Fitting a minibinder to a DUF4364 protein

A binder for the DUF4364 domain-containing protein from Acetoanaerobium faced a mixed chemical problem. The site was mostly helical, with leucines, alanines and aromatic rings lying among charged and polar side chains. Covering the greasy parts meant also accommodating neighbours that prefer water or a hydrogen-bond partner. All structures and binding outcomes described here came from a structure prediction model, not from measurement.

Target sequence: MFEKSSEELALNKLYILYILNKMQLPLTNGQITNIFIENDLLDYFSLQEYLYQLKEAELVNLTNKNNLDYYSISEKGKIALNYFTNRIDSDKKESLDIFVHKNKENIIRDREVKAEFKKLADGQFDVKLEIIDNNRPYISISLNVPTNKTANIIAENWKNNASNLYSSIIETLIKKP

Starting binder, 66 residues: SPTAEEIAEQLLALYYGTFEGEFKAEYDELRRRFAALRHLSGEEREREARRILERLSALIERAAAQ

Folding the sequences together gives this model.
């Protein structure tokens, strides 16, 4: 039986950091597991050990909500990934990007996407947009708009494109000139 | 450009849990020496950080050659 070298173990942890960084969404253990198992990237038991090691080294954050653990890359994890990014072959990065794109859409689709609007007493419309996972909103937006047509367009676009809109909002808000 | 202390910190975090046997014992020693840097300052701290980085880099290379 062949042991994995420390370099192979470190590289596998970099793949996890890379995916978490690109996802820009907190993920449950099950969601991370599906990404790596469905794409034959890592075996289940190795993945669990890597997640534990990454958490202990503070390269990922673990947040518990409603008895579910959510993983996200930490600031320290982003620094480490940035420093070691050249260890990941460009072909491998391209492959990981494809996996992120495919799985991000599936994860957003499986989450509860809400878009509602109602007419207010003053004739304007209140529009509420949300993405909810296990009773936790990832984003909740309230808008006041003057017409039914505008409210409907906003709600429809949210329902059809929430993942891209969420990513755009986050990227815009964290980016500095 | 990153300092020796910054580089050592990143390597210690990435390689946490990846070593076994005598390699793990050496990793654990270097992690303890890194934590002790908080008790040093100035040139003394920088020299110790460089020594930690040198030994950590050598450890990683030796473990990779097994």
């Amino acid at each position: 039986m062949f042991e994995k070298s420390s370099e192979e173990l470190a590289l596998n942890k970099l793949y996890i950091l890379y995916i978490l960084n690109k996802m820009q969404l907190p993920l449950t253990n099950g969601q991370i597991t599906n990404i790596f198992i469905e794409n034959d990237l890592l075996d289940y038991f190795s993945l669990q050990e890597y997640l534990y090691q990454l958490k202990e080294a503070e390269l990922v954050n673990l947040t518990n909500k409603n008895n579910l653990d959510y993983y996200s890359i930490s600031e320290k994890g982003k620094i480490a990934l940035n420093y070691f990014t050249n260890r990941i072959d460009s072909d491998k990065k391209e492959s990981l990007d494809i996996f992120v794109h495919k799985n991000k859409e599936n994860i957003i689709r499986d989450r509860e996407v809400k878009a509602e609007f109602k007419k207010l007493a003053d004739g304007q419309f209140d529009v509420k947009l949300e993405i909810i996972d296990n009773n936790r909103p990832y984003i909740s937006i309230s808008l006041n708009v003057p017409t039914n047509k505008t409210a409907n367009i906003i709600a429809e676009n949210w329902k059809n494109n929430a993942s891209n809109l969420y990513s755009s909002i986050i990227e815009t808000l964290i980016k500095k000139p | 450009s990153p300092t020796a202390e910054e580089i050592a910190e990143q390597l210690l975090a990435l390689y946490y849990g990846t070593f076994e046997g005598e390699f793990k014992a050496e990793y654990d020693e270097l992690r303890r020496r890194f934590a002790a840097l908080r008790h040093l300052s100035g040139e003394e701290r920088e020299r110790e950080a460089r020594r930690i980085l040198e030994r950590l880099s050598a450890l990683i290379e030796r473990a990779a050659a097994q």

The binder met the target mainly through its first helix and the following loop. Each round was compared with the parent sequence, meaning the best design up to that point. Substitutions always refer to the binder.

Round 1 combined Y15D and Y16W. Binder Y15 had rested against target S6, E7 and A10 and hydrogen-bonded to E7 and R87, while Y16 lay against target Q53, E56 and A57, its backbone bonded to K13. The result was a large predicted loss. No reliable binding arrangement emerged. A short, negative aspartate near target E7 was a plausible cause, though the tryptophan could have contributed.

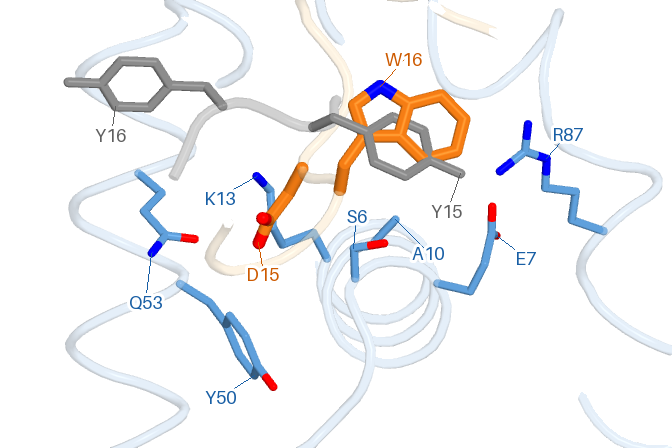
Y15D and Y16W overlaid on the parent's pose near target E7, Q53 and R87, with old side chains gray, new ones orange and target residues blue. In every panel, a dashed line is a polar contact in that particular model; some don't hold up in repeat predictions, and the text doesn't count them.

Round 2 paired L14E with E20L. Binder L14 had nestled against target A10, L14 and F84, with a backbone hydrogen bond to K13, and binder E20 sat near the like-charged target E3. Predicted affinity fell sharply. The model could not place the variant with confidence, perhaps because burying a carboxylate among nonpolar groups outweighed any relief from repulsion.

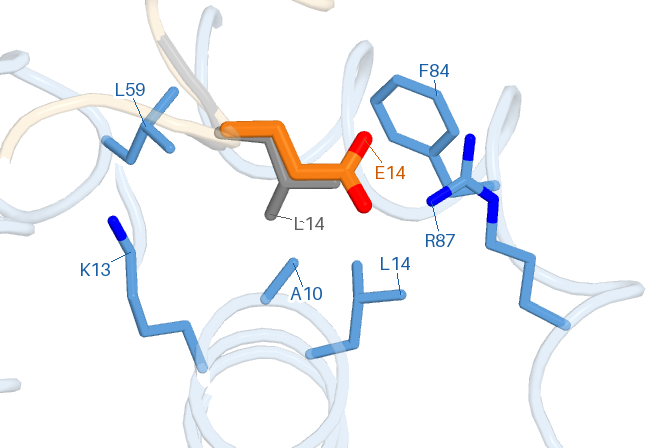
L14E overlaid on the parent's pose beside target A10, L14 and F84.

In round 3, L14A shortened the same leucine, and G17P replaced a loop glycine whose backbone hydrogen-bonded to target Q53. The pair was predicted to impair binding severely. The binder's position became uncertain. Alanine may have left a cavity, and proline restricts the backbone and lacks an amide hydrogen, so either could have been responsible.

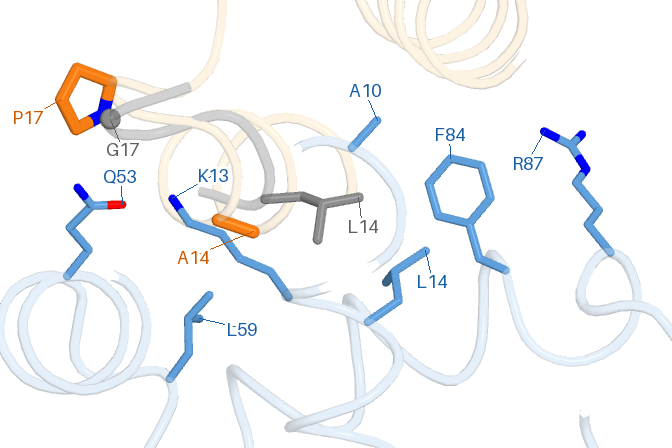
L14A and G17P with target L14, Q53 and F84.

Round 4 tested G17N alone, again at the backbone contact with target Q53. This variant was expected to be a much weaker binder. It had no dependable pose, suggesting that the loop needed glycine's flexibility or had no room for a side chain there.

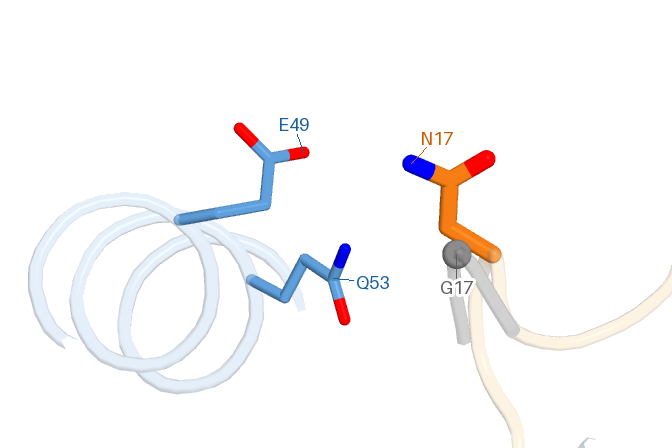
G17N near target E49 and Q53.

Round 5 brought together A13I and Y15Q. Binder A13 had touched target L59, and Y15 spanned target S6, E7, A10 and R87. A large predicted loss followed, and the complex could not be modelled confidently. Branched isoleucine may have crowded its neighbours, or glutamine may have been a poor substitute for the ring's broad surface.

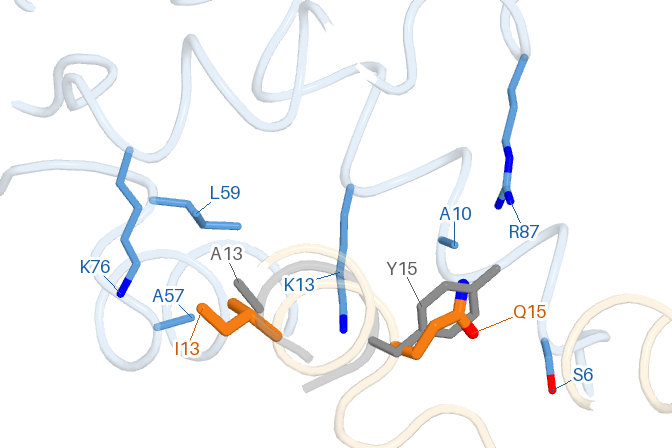
A13I and Y15Q with target S6, A10, L59 and R87.

Round 6 used A13G and L14E, altering the contacts with target L59 and with the nonpolar patch around target F84. Predicted affinity dropped steeply, with no trustworthy placement. The loss shared with round 2 cast suspicion on the glutamate, although it was never tested alone.

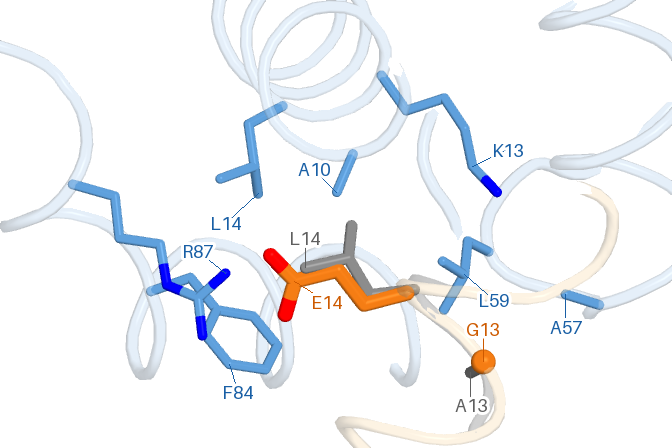
A13G and L14E overlaid on the parent's pose near target L14, L59 and F84.

Round 7 introduced Q10F and A13K. Binder Q10 had leaned on target I79, A80 and F84 and hydrogen-bonded to the A80 backbone, while A13 touched target L59. The combination was predicted to impair binding greatly. Phenylalanine kept the packing but lost the hydrogen bond. The lysine met target A57 and L59 and bonded to the A57 backbone, but approached the positive target K76, a repulsion that may have contributed.

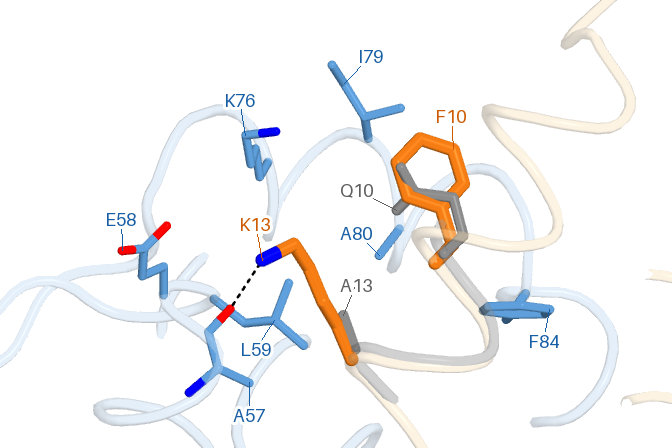
Q10F and A13K among target A57, L59, K76, I79 and F84.

Round 8 tried Q10Y with Y16K, replacing the glutamine by target A80 and the tyrosine over target Q53, E56 and A57. Predicted affinity was about unchanged, so the parent sequence stayed. The new tyrosine touched target K76, I79, A80 and F84, while the lysine kept only the Q53 contact and the backbone bond to target K13. An aromatic ring at binder position 10 thus seemed tolerable, though opposing effects might have cancelled.

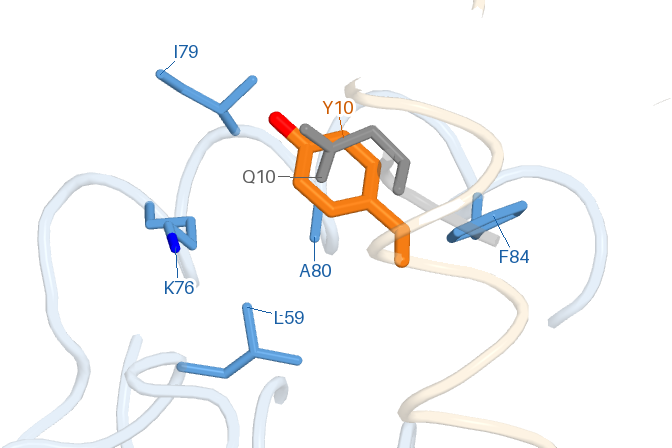
Q10Y beside target K76, I79, A80 and F84.

Round 9 made the single substitution E9S. Binder E9 had lain against target K76 and formed a salt bridge with it. The outcome was a predicted gain, and this variant became the parent sequence. Serine only grazed K76, while binder P2 now reached target Y83. Exposed salt bridges often contribute little because both charges must shed water, but the contacts did not clearly explain the gain.

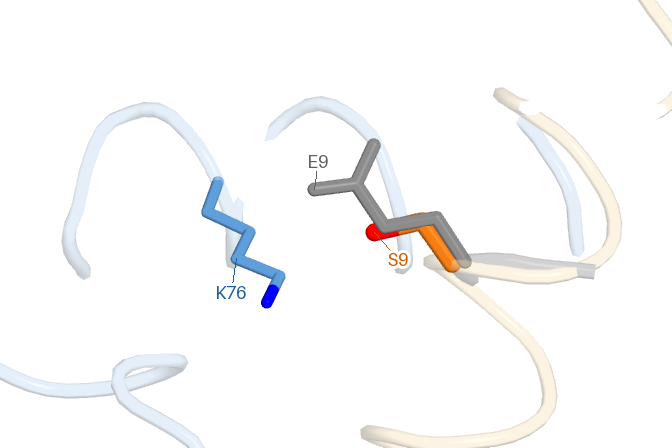
E9S next to target K76.

In round 10, Y16A removed the ring that covered target Q53, E56 and A57. The variant was expected to be a far weaker binder. Only the backbone bond to target K13 survived at that position, suggesting that a methyl group was too short to do the job of tyrosine or lysine.

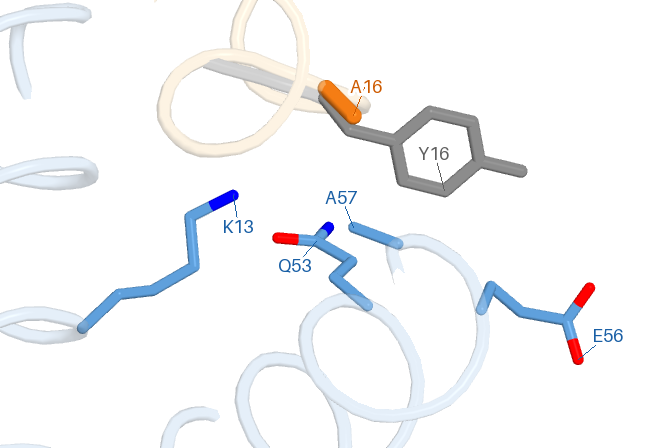
Y16A with target K13, Q53, E56 and A57.

Round 11 moved to the binder's third helix with S57I, where the serine had no consistent target contact. Predicted affinity fell. Isoleucine found no lasting partner either, so the contacts left this loss unexplained.

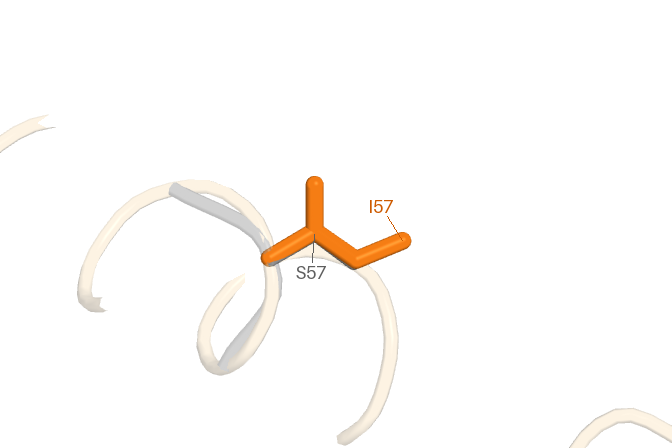
S57I, with no target residue close enough to be drawn.

Round 12 combined Y15R and F19Y. Binder Y15 had lain along target S6, E7 and A10 and bonded to R87, and F19 touched target S6. The pair gave a large predicted loss and no convincing pose. Arginine may have been repelled by target R87, but the added hydroxyl at binder position 19 could not be excluded.

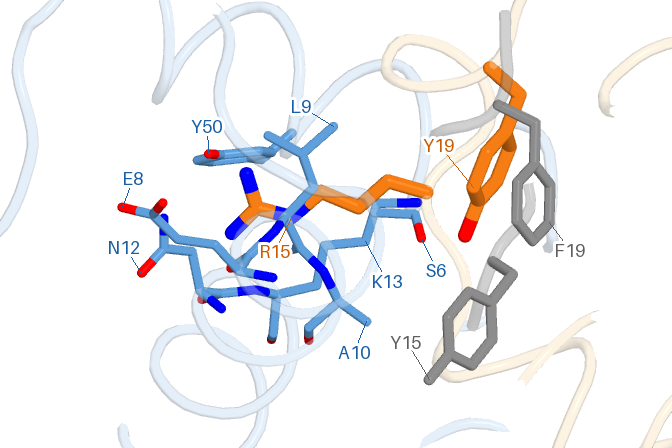
Y15R and F19Y overlaid on the parent's pose near target S6, L9, A10 and K13.

Round 13 tested Y16S, again replacing the ring over target Q53, E56 and A57. It was predicted to impair binding heavily, and the binder no longer settled into a credible position. Like alanine, serine was probably too short.

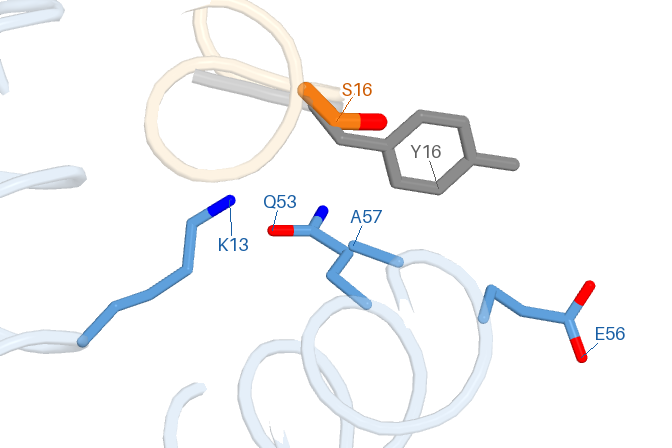
Y16S with target K13, Q53, E56 and A57.

Round 14 paired Q10A with S57I. Binder Q10 had contacted target I79, A80 and F84, whereas S57 had no regular partner. This produced a large predicted gain, and both substitutions entered the parent sequence. The alanine sat against target K76, I79 and A80, while the isoleucine and binder L11 reached target Y83. Because S57I alone had been a predicted loss, Q10A made the difference, perhaps by letting the helices reseat. Whether it needed the isoleucine was not tested.

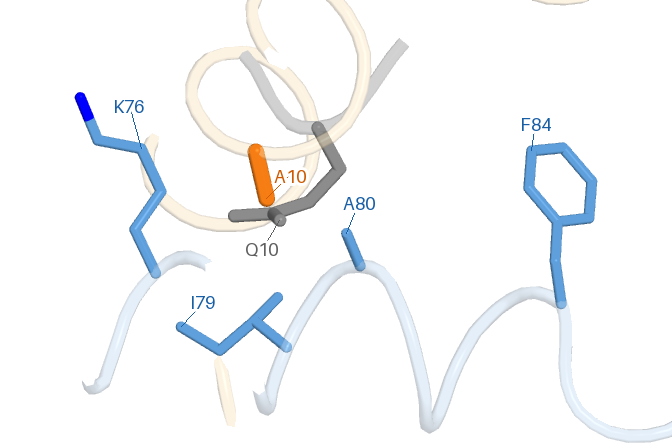
Q10A against target K76, I79, A80 and F84.

Round 15 applied A13G and E20T. Binder A13 now touched target A57 and L59, and E20 still lay near target E3. Predicted affinity rose, and both were carried forward. Glycine only brushed the target, threonine made no persistent contact, and binder S9 gained a hydrogen bond to target K76. Reduced crowding or removal of the charge repulsion could each have helped.

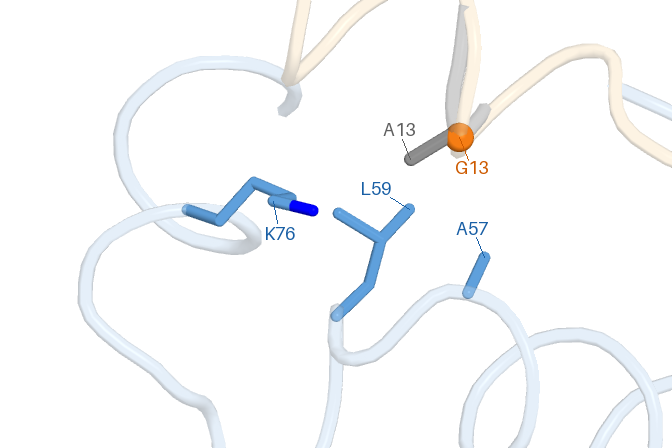
A13G near target A57, L59 and K76.

Round 16 tried Y16R. By then the tyrosine touched target Q53 and kept its backbone bond to target K13. Predicted affinity held roughly steady, and the parent sequence was retained. Arginine preserved only the backbone bond, while binder Y15 picked up target F84. Long side chains again seemed acceptable at position 16, although direct packing did not explain why.

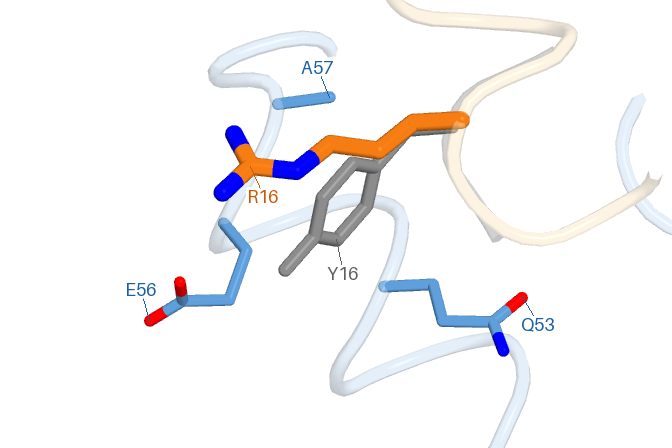
Y16R near target Q53, E56 and A57.

Round 17 combined L14D and Y16T. Binder L14 was now surrounded by target A10, K13, L14, L59 and F84, and Y16 touched target Q53. The variant was expected to be a much weaker binder, and its placement was unresolved. A charge in the nonpolar patch and a short side chain at position 16 both echoed earlier predicted losses.

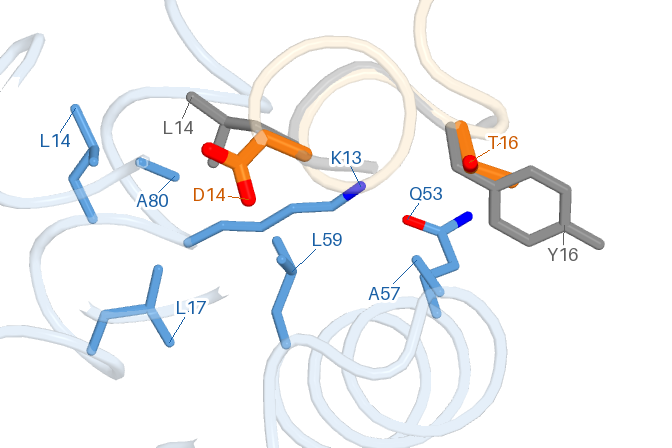
L14D and Y16T overlaid on the parent's pose near target K13, L14, Q53 and L59.

The best design came from round 15 and carried E9S, Q10A, A13G, E20T and S57I. Its interface was modelled with confidence, and it was expected to be a far stronger binder than the starting design.

Final binder: SPTAEEIASALLGLYYGTFTGEFKAEYDELRRRFAALRHLSGEEREREARRILERLIALIERAAAQ

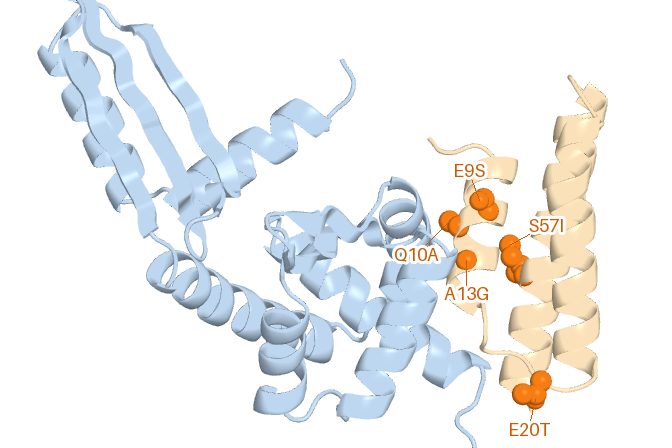
The whole final complex, with the target pale blue, the binder pale orange and side chains that differ from the start as orange spheres.

The predictions favored keeping binder L14 in the nonpolar patch around target L14, L59 and F84, and binder Y15 against target S6 and A10 with a hydrogen bond to R87. Every replacement of either came with a large predicted loss, though always alongside another substitution. The binder's backbone bonded to target K13 at positions 14 and 16, and the loop did best with glycine at 17 and a long side chain at 16. In the final model, binder I7, L11 and I60 covered target Y83 and F84, while T18 and F19 rested on target S6.

Facing target L59, K76 and A80, the predictions favored small residues: serine at binder position 9, alanine at 10 together with isoleucine at 57, and glycine at 13 together with threonine at 20. They argued against short side chains at 16 and asparagine at 17 and, less directly, against acidic residues at 14, losing the ring at 15, bulk or positive charge at 13, and proline at 17.